Designing a minibinder for a Phaeodactylibacter DUF4174 protein

The target was a DUF4174 domain-containing protein from Phaeodactylibacter, or possibly one domain of it.

Target sequence: MKKFVWFVGSLLFAHLGSAQPLQEHLWQHRVVLLLAPDAEEAALKQQLNLWTATPEEVTDRDLVLYQLFQHSGTGPGGTPLQPEVLRLLTNRYGPVPEQGLKFVLIGKDGTVKTEQEAVVPMQELFGRIDRMPMRRSEMRRSKN

Starting binder: QELPEFPKSKVENPPPPELAEGVKEYQKERKKLMKQLKAAEAKGEEGAAEAARIRQELQELASNNYQAHANYLRQKAQ

Here is the predicted structure of the unmutated complex.
Amino acid sequence: MKKFVWFVGSLLFAHLGSAQPLQEHLWQHRVVLLLAPDAEEAALKQQLNLWTATPEEVTDRDLVLYQLFQHSGTGPGGTPLQPEVLRLLTNRYGPVPEQGLKFVLIGKDGTVKTEQEAVVPMQELFGRIDRMPMRRSEMRRSKN
Amino acid sequence: QELPEFPKSKVENPPPPELAEGVKEYQKERKKLMKQLKAAEAKGEEGAAEAARIRQELQELASNNYQAHANYLRQKAQ
């Protein structure tokens, strides 16, 4: 009973006030959103294969992944999204395409850095991030 | 009352000077709470109540950090 009440309370609190989707990532993570009609979309599968092949490079840049479909979605670690969160994300960064893939990169500052309707090579993504002032500063701090 | 959308920018700039100390403190506190959360989760059922409390603290911390940023953007828009 305590776990059920807590879960419901946390969900309502997150959506009733000034809660925004992705607020936990502000100044912490870079977010990639992959929007596709469903999980069987070929371009999505291709992007996921590229993503999962570069885990250390993803982690080093604080990248997290969201998958947004017409009626479902997942966040970091494959966690299912609540319907309210899915609606907020698709309203802001959508619409979900009828075919193919939409790739969205959101920086640590909360702003959209790129939107592409294609598979993005990971070396292109990493290169773009590595040229940003915050990333260059992060790399300097990690040296000492 | 309404929170503005974040403007688009191809460059990832550091926090504005007005927010810099708050963001730094947020990042430090978040890291501490995440460490405590992992320790609580490692206890299984015995740590479940502690983990739930820490998750709520993380949500409140993230919300406060977001609100400070949103307020800054609201001021700049006017």
């Amino acid at each position: 009973m305590k776990k059920f009440v807590w879960f419901v309370g946390s969900l309502l609190f997150a959506h009733l006030g000034s809660a925004q989707p992705l607020q936990e990532h502000l100044w912490q993570h870079r977010v990639v959103l992959l929007l596709a009609p469903d999980a069987e979309e070929a371009a999505l599968k291709q992007q996921l294969n590229l993503w999962t092949a570069t885990p250390e490079e993803v982690t080093d840049r604080d990248l997290v992944l969201y998958q947004l479909f017409q009626h479902s979605g997942t966040g970091p670690g494959g966690t299912p999204l609540q319907p309210e969160v899915l609606r907020l994300l698709t309203n802001r960064y959508g619409p979900v395409p009828e075919q193919g893939l939409k790739f969205v990169l959101i920086g640590k500052d909360g702003t959209v850095k790129t939107e592409q309707e294609a598979v993005v090579p990971m070396q292109e993504l990493f290169g773009r991030i590595d040229r940003m002032p915050m990333r260059r500063s992060e790399m300097r701090r990690s040296k000492n | 009352q309404e929170l503005p959308e974040f403007p688009k920018s191809k460059v990832e700039n550091p926090p504005p000077p007005e927010l810099a100390e708050g963001v730094k403190e947020y990042q430090k506190e978040r890291k501490k709470l995440m460490k405590q959360l992992k320790a609580a989760e490692a206890k299984g059922e015995e740590g479940a109540a502690e983990a739930a409390r820490i998750r709520q603290e993380l949500q409140e911390l993230a919300s406060n950090n977001y609100q400070a940023h949103a307020n800054y953007l609201r001021q700049k828009a006017q």

All structures and binding outcomes below were computed, and none was measured.

The first trial combined Glu45Asp and Ser63Tyr, and the prediction was strongly unfavorable. Both sites lay in the binder's second helix, where Glu45 had no lasting contact with the target and Ser63 only grazed the target's Gln23. A bulky ring may not have fitted where the small serine sat, but the variant could not be placed reliably on the target. The starting binder remained the parent sequence.

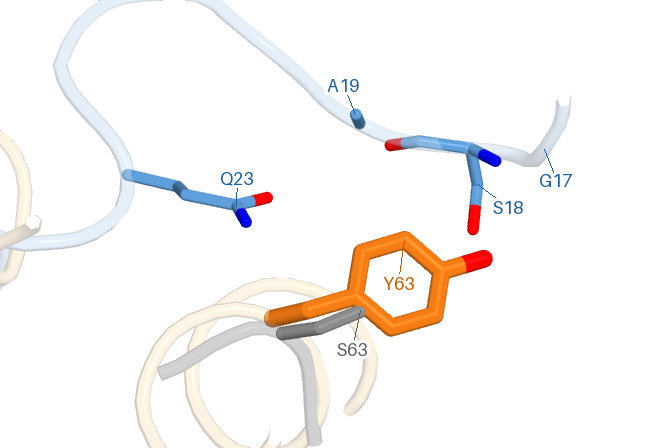
Ser63Tyr overlaid on the parent's pose near target Gly17, Ser18, Ala19 and Gln23, with the old side chain gray, the new one orange and target residues blue. Each close-up shows one of several predicted models, with close polar atoms joined by dashes; the text goes by what most predictions agree on, which may be fewer bonds.

In the second trial, Glu12Gln, Tyr26Phe and His69Leu made for a much worse predicted binder. Glu12, in the binder's N-terminal loop, had formed a salt bridge with the target's Arg30, hydrogen bonded to its backbone at Lys108 and Met134, and lain against Gly107 and Met132. Gln12 merely brushed the target's Asp109. The binder moved, and its Phe6 and Ser9 lost contacts too. Since Phe26 and Leu69 kept their predecessors' partners, the likeliest cause was the missing charge: glutamine resembles glutamate in shape but cannot form a salt bridge.

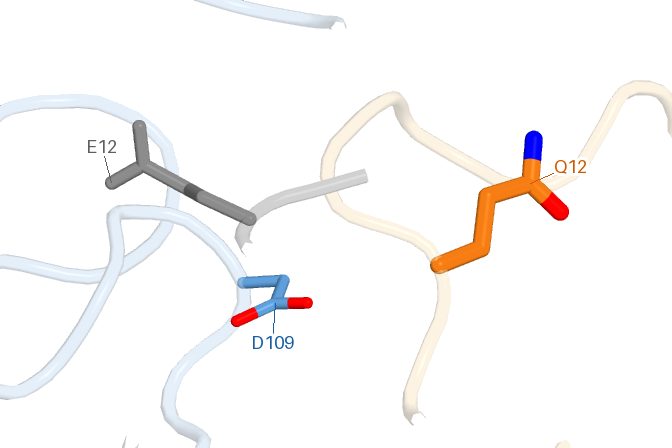
Glu12Gln beside target Asp109, with the parent overlaid on the new pose.

The third trial's changes, Glu12Ala, Val23Arg and Ala52Val, were expected to weaken the complex greatly. No dependable binding arrangement emerged. Alanine removed the carboxylate that paired with the target's Arg30, while arginine put a long, charged chain where Val23, in the first helix, had rested against the target's Trp27. Either could have done the damage. Ala52 had made no regular contact.

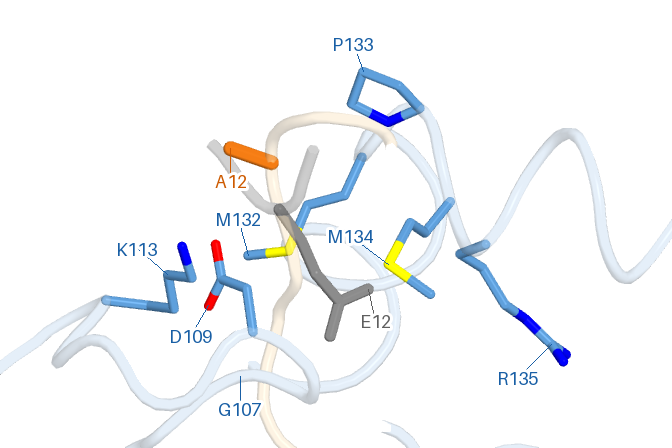
Glu12Ala overlaid on the parent's pose, near target Gly107, Asp109, Lys113 and Met132 to Arg135.

Were the binder to take on Ala52Glu and His69Tyr, as in the fourth trial, the predicted result would be an improvement in binding. Position 52 still did not engage the target. Tyr69, in the second helix, lay against the target's Leu26 and Trp27 just as histidine had. Its larger ring may have covered these hydrophobic side chains better, although the unchanged contacts did not establish that. Both changes entered the parent sequence.

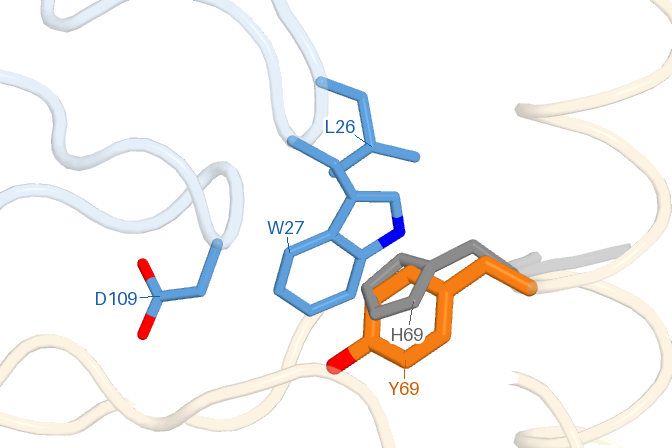
His69Tyr beside target Leu26, Trp27 and Asp109.

Per the model, the fifth trial's Val11His and Glu12Phe probably impaired recognition of the target severely. Val11 had touched the target's Pro133 and made a backbone hydrogen bond with Lys113, and His11 did neither. Phe12 settled against the target's Trp27 and Asp109, giving up the Arg30 salt bridge. The binder's Pro7 gained a contact with the target's Thr111, but Ser9 lost its bond to Lys113. The new contacts seemed a poor substitute for the polar ones, and the parent was kept.

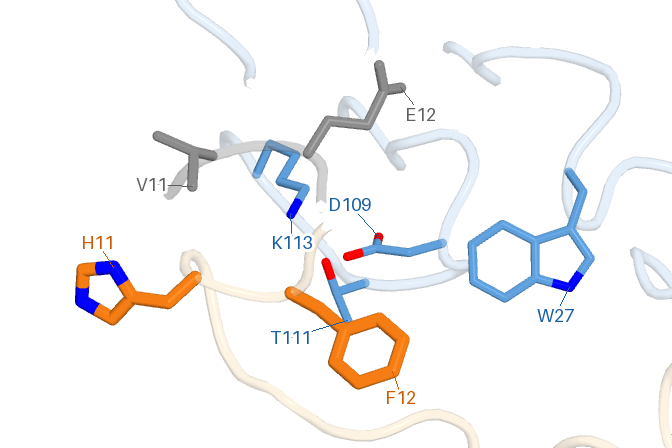
Glu12Phe and Val11His near target Trp27, Asp109, Thr111 and Lys113, with the parent overlaid on the new pose.

For Pro15Leu with Tyr69Glu, the sixth trial, the prediction was highly unfavorable. The binder's Pro15 and Tyr69 had both leaned on the target's Trp27, one from the loop and one from the second helix. Leucine gave up proline's rigidity, and glutamate brought a charge to a hydrophobic patch. Both were plausible liabilities, but the variant's position was too uncertain to distinguish them.

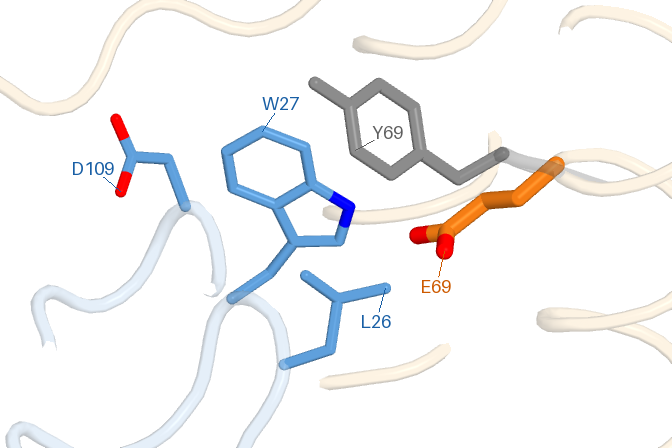
Tyr69Glu overlaid on the parent's pose, near target Leu26, Trp27 and Asp109.

Against the target, the seventh trial's Phe6Ser, Gln59Asn and Asn65Asp made for a far poorer binder in the model. Phe6, in the loop, had lain across the target's Gly110 and Thr111. In the second helix, Gln59 had skimmed the target's His15 and Gln23, and Asn65 its Leu26 and Trp27. Asparagine and aspartate both support helices poorly, which may have mattered, but no trustworthy complex was obtained and the cause stayed open.

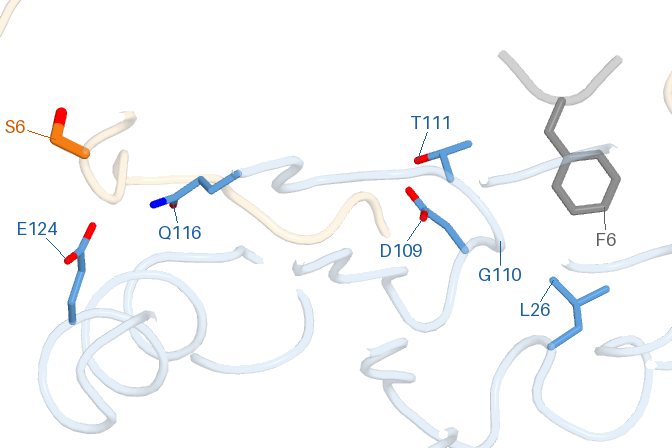
Phe6Ser overlaid on the parent's pose, near target Leu26, Asp109, Gly110 and Thr111.

In the eighth trial, Tyr26Trp and Gln59Met were expected to weaken the complex substantially. Tyr26, in the first helix, had hydrogen bonded to the backbone of the target's Glu24 in the parent. Tryptophan is bulkier and lacks the hydroxyl, so it may have suited that spot badly. Methionine also removed a polar group at the interface's edge. The variant found no convincing placement.

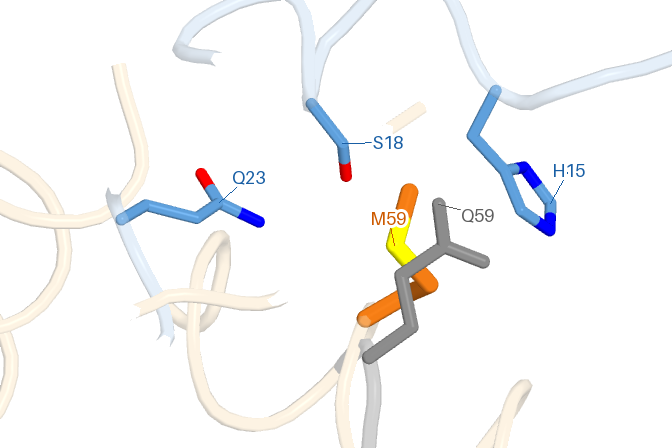
Gln59Met overlaid on the parent's pose, near target His15, Ser18 and Gln23.

Had the binder adopted the ninth trial's Glu12Leu, Pro15Phe and Tyr69Phe, the modelled result would have been a large loss of binding. Leucine could not pair with the target's Arg30, and the other changes altered two of the rings around the target's Trp27. Tyr69Phe was the mildest chemically, removing only a hydroxyl, but its effect could not be judged from so uncertain a structure.

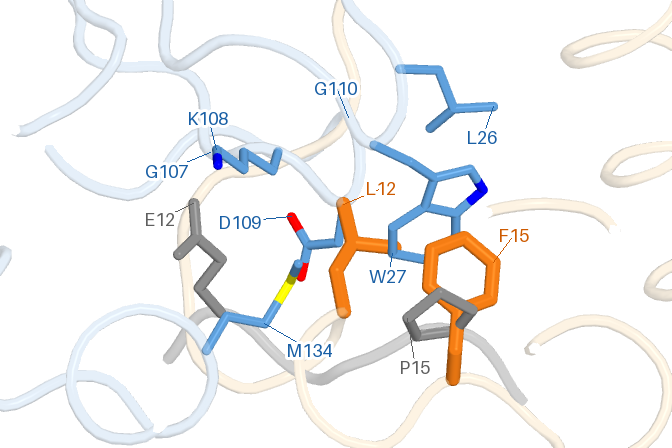
Glu12Leu and Pro15Phe overlaid on the parent's pose, near target Trp27, Gly107 to Gly110 and Met134.

According to the model, Phe6Glu and Ala62Ser in the tenth trial probably left recognition of the target about intact. Glu6 lost the ring's contacts with the target's Gly110 and Thr111, while Ser62, in the second helix, stayed against the target's Gln23 and Glu24. The binder repositioned, losing Leu3's contact and Tyr66's hydrogen bond with the target's Gln20. Phe6 thus looked dispensable, so losing its ring was unlikely to explain the seventh trial alone. With nothing gained, the parent stood.

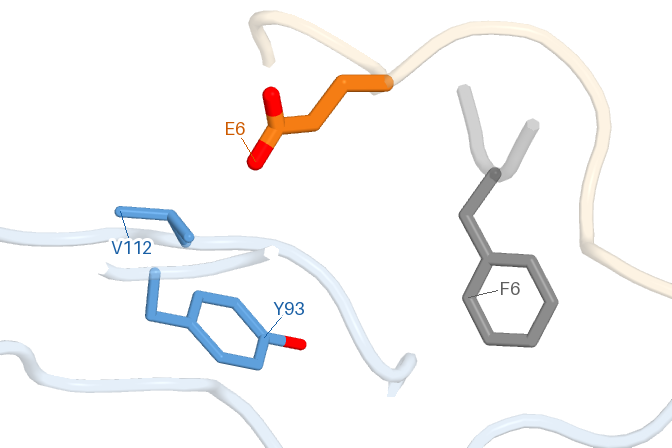
Phe6Glu near target Tyr93 and Val112, with the parent overlaid on the new pose.

The eleventh trial paired Gln27His with Gln59Met, and the computed verdict was very unfavorable. The binder's Gln27, in the first helix, had hydrogen bonded to the backbone of the target's Trp27, and the shorter, stiffer histidine might not reach it. However, Gln59Met had now appeared in two variants that could not be docked with confidence, so it was also a suspect.

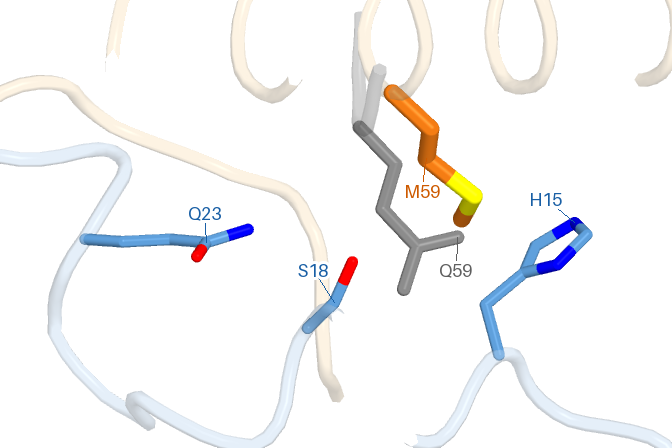
Gln59Met overlaid on the parent's pose, alongside target His15, Ser18 and Gln23.

In the twelfth trial, Glu12Trp and Pro15Asn made for a far weaker predicted binder, with no well-defined position on the target. A large, neutral ring replaced the partner of the target's Arg30, and a flexible, polar residue replaced the proline against its Trp27. The loop had presumably lost two holds at once.

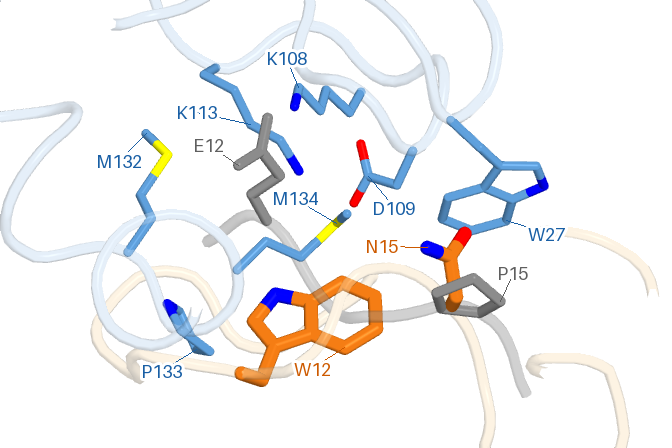
Glu12Trp and Pro15Asn overlaid on the parent's pose, near target Trp27, Lys108, Asp109 and Met132 to Met134.

The thirteenth trial's Glu12Arg, Gln27Arg and Tyr66Leu were expected to weaken the complex sharply. Arg12 reversed the charge facing the target's Arg30, inviting repulsion. Arg27 replaced the amide bonded to the target's backbone. Leu66, in the second helix, lacked the ring and hydroxyl with which tyrosine had met the target's Gln20 and Gln23. The modelled complex was unreliable, and any of the three could have contributed.

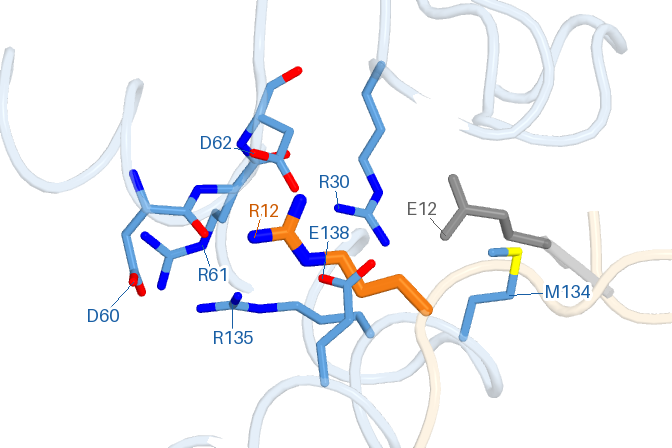
Glu12Arg overlaid on the parent's pose, near target Arg30, Met134, Arg135 and Glu138.

With Pro7Gly, Pro14Phe and Ala49Glu, the fourteenth trial, the predicted result was an improvement in binding. Pro14 had only brushed the target's Trp27 and Met134, whereas Phe14 lay against its Pro133, Met134 and Ser137, a largely nonpolar surface suited to an aromatic ring. Pro7 had just grazed the target's Thr111. Gly7, which has the backbone NH that proline lacks, formed a main-chain hydrogen bond with the target's Val112, and the binder's Lys8 and Ser9 engaged that residue too. Glu49, in the second helix, remained out of contact. Either loop change could account for the gain, and all three changes joined the parent sequence.

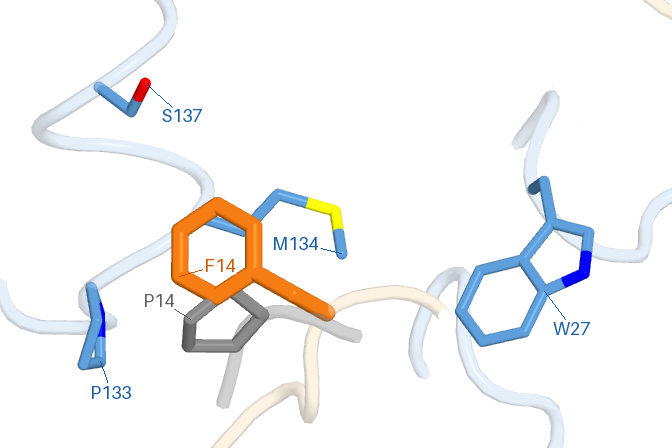
Pro14Phe beside target Trp27, Pro133, Met134 and Ser137.

Per the model, Glu12Val and Gln59Leu in the fifteenth trial probably impaired recognition of the target badly. Val12 touched the target's Lys113 and Met132 but lost the Arg30 salt bridge and the Lys108 hydrogen bond. Leu59 found the target's Phe13. As the binder moved, its Tyr26 gained a bond to the target's Glu24 backbone and Ser9 lost one to Lys113. Again, new contacts apparently could not make up for the glutamate.

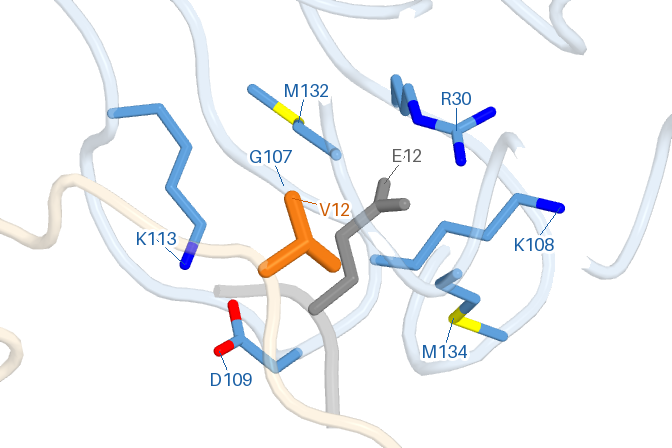
Glu12Val among target Arg30, Gly107 to Asp109, Lys113, Met132 and Met134.

For the sixteenth trial's Pro15Met and Tyr26Asn, the prediction was heavily unfavorable. Met15 still reached the target's Trp27, but the short Asn26 lost tyrosine's contact with the target's Gln28. The binder's Arg30 also left Gln28, and its Gln27 switched from the target's Trp27 backbone to Gln28. This suggested that the tyrosine helped seat the first helix, although a looser loop may have contributed. The parent was retained.

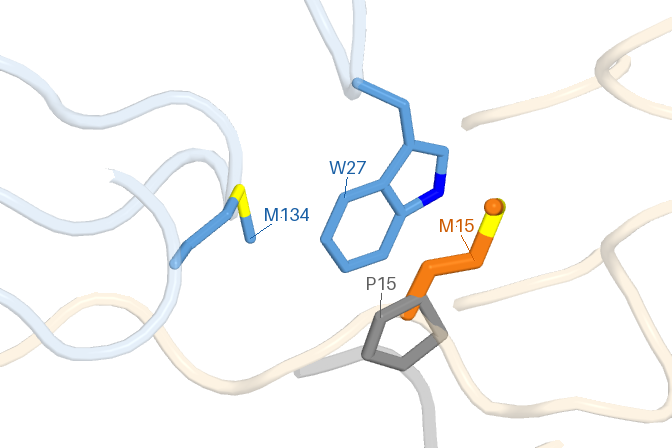
Pro15Met beside target Trp27 and Met134.

In the seventeenth trial, Glu2Trp, Gly7Ser and Val11Asn made for a better predicted binder. Glu2, near the loop's free end, had hardly touched the target's Trp6. The binder's new Trp2 nestled among the target's Gln20, Pro21, Leu88, Arg92 and Tyr93, where a broad ring could cover both aliphatic and aromatic surface. Ser7 lost the bond to the target's Val112, while Asn11 kept valine's contacts with Lys113 and Pro133. The binder shifted, its Leu3 moving from the target's Gln20 to Gly110 and its Phe6 leaving Gly110 and Thr111. Trp2 was the likeliest source of the gain, though it was not tested alone. All three changes were kept.

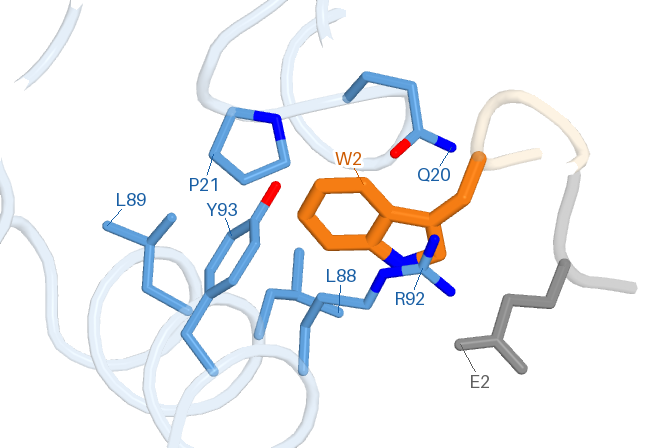
Glu2Trp among target Gln20, Pro21, Leu88, Leu89, Arg92 and Tyr93, with the parent overlaid on the new pose.

That variant was the best overall, with a confidently modelled interface and far better predicted binding than the start. Its net changes were Glu2Trp, Pro7Ser, Val11Asn, Pro14Phe, Ala49Glu, Ala52Glu and His69Tyr.

Final binder: QWLPEFSKSKNENFPPPELAEGVKEYQKERKKLMKQLKAAEAKGEEGAEEAERIRQELQELASNNYQAYANYLRQKAQ

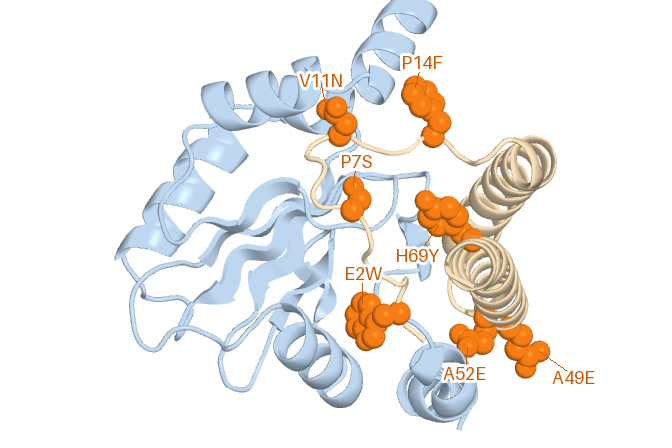
The final complex, with the target pale blue, the binder pale orange and side chains that differ from the start as orange spheres.

The predictions favored, above all, a glutamate at binder position 12 to pair with the target's Arg30 and bond to its Lys108 backbone. Every variant replacing it fared much worse, although each carried other changes too. They also favored aromatic rings along the loop, with Trp2 against the target's Leu88, Arg92 and Tyr93, and Phe14 against Pro133 and Met134. Position 11 kept its backbone bond to the target's Lys113 as valine or asparagine, while position 6 appeared tolerant.

Around the target's Leu26 and Trp27, the predictions favored nonpolar and aromatic cover from the binder's Pro15, Val23, Tyr66 and Tyr69, with Tyr26 against the target's Gln28 and Gln27 bonded to the Trp27 backbone. On the evidence of these combined changes, the things to avoid were removing the charge at binder position 12, placing charges at 23 or 69, adding bulk at 63, and replacing Pro15, Tyr26, Gln27 or Gln59.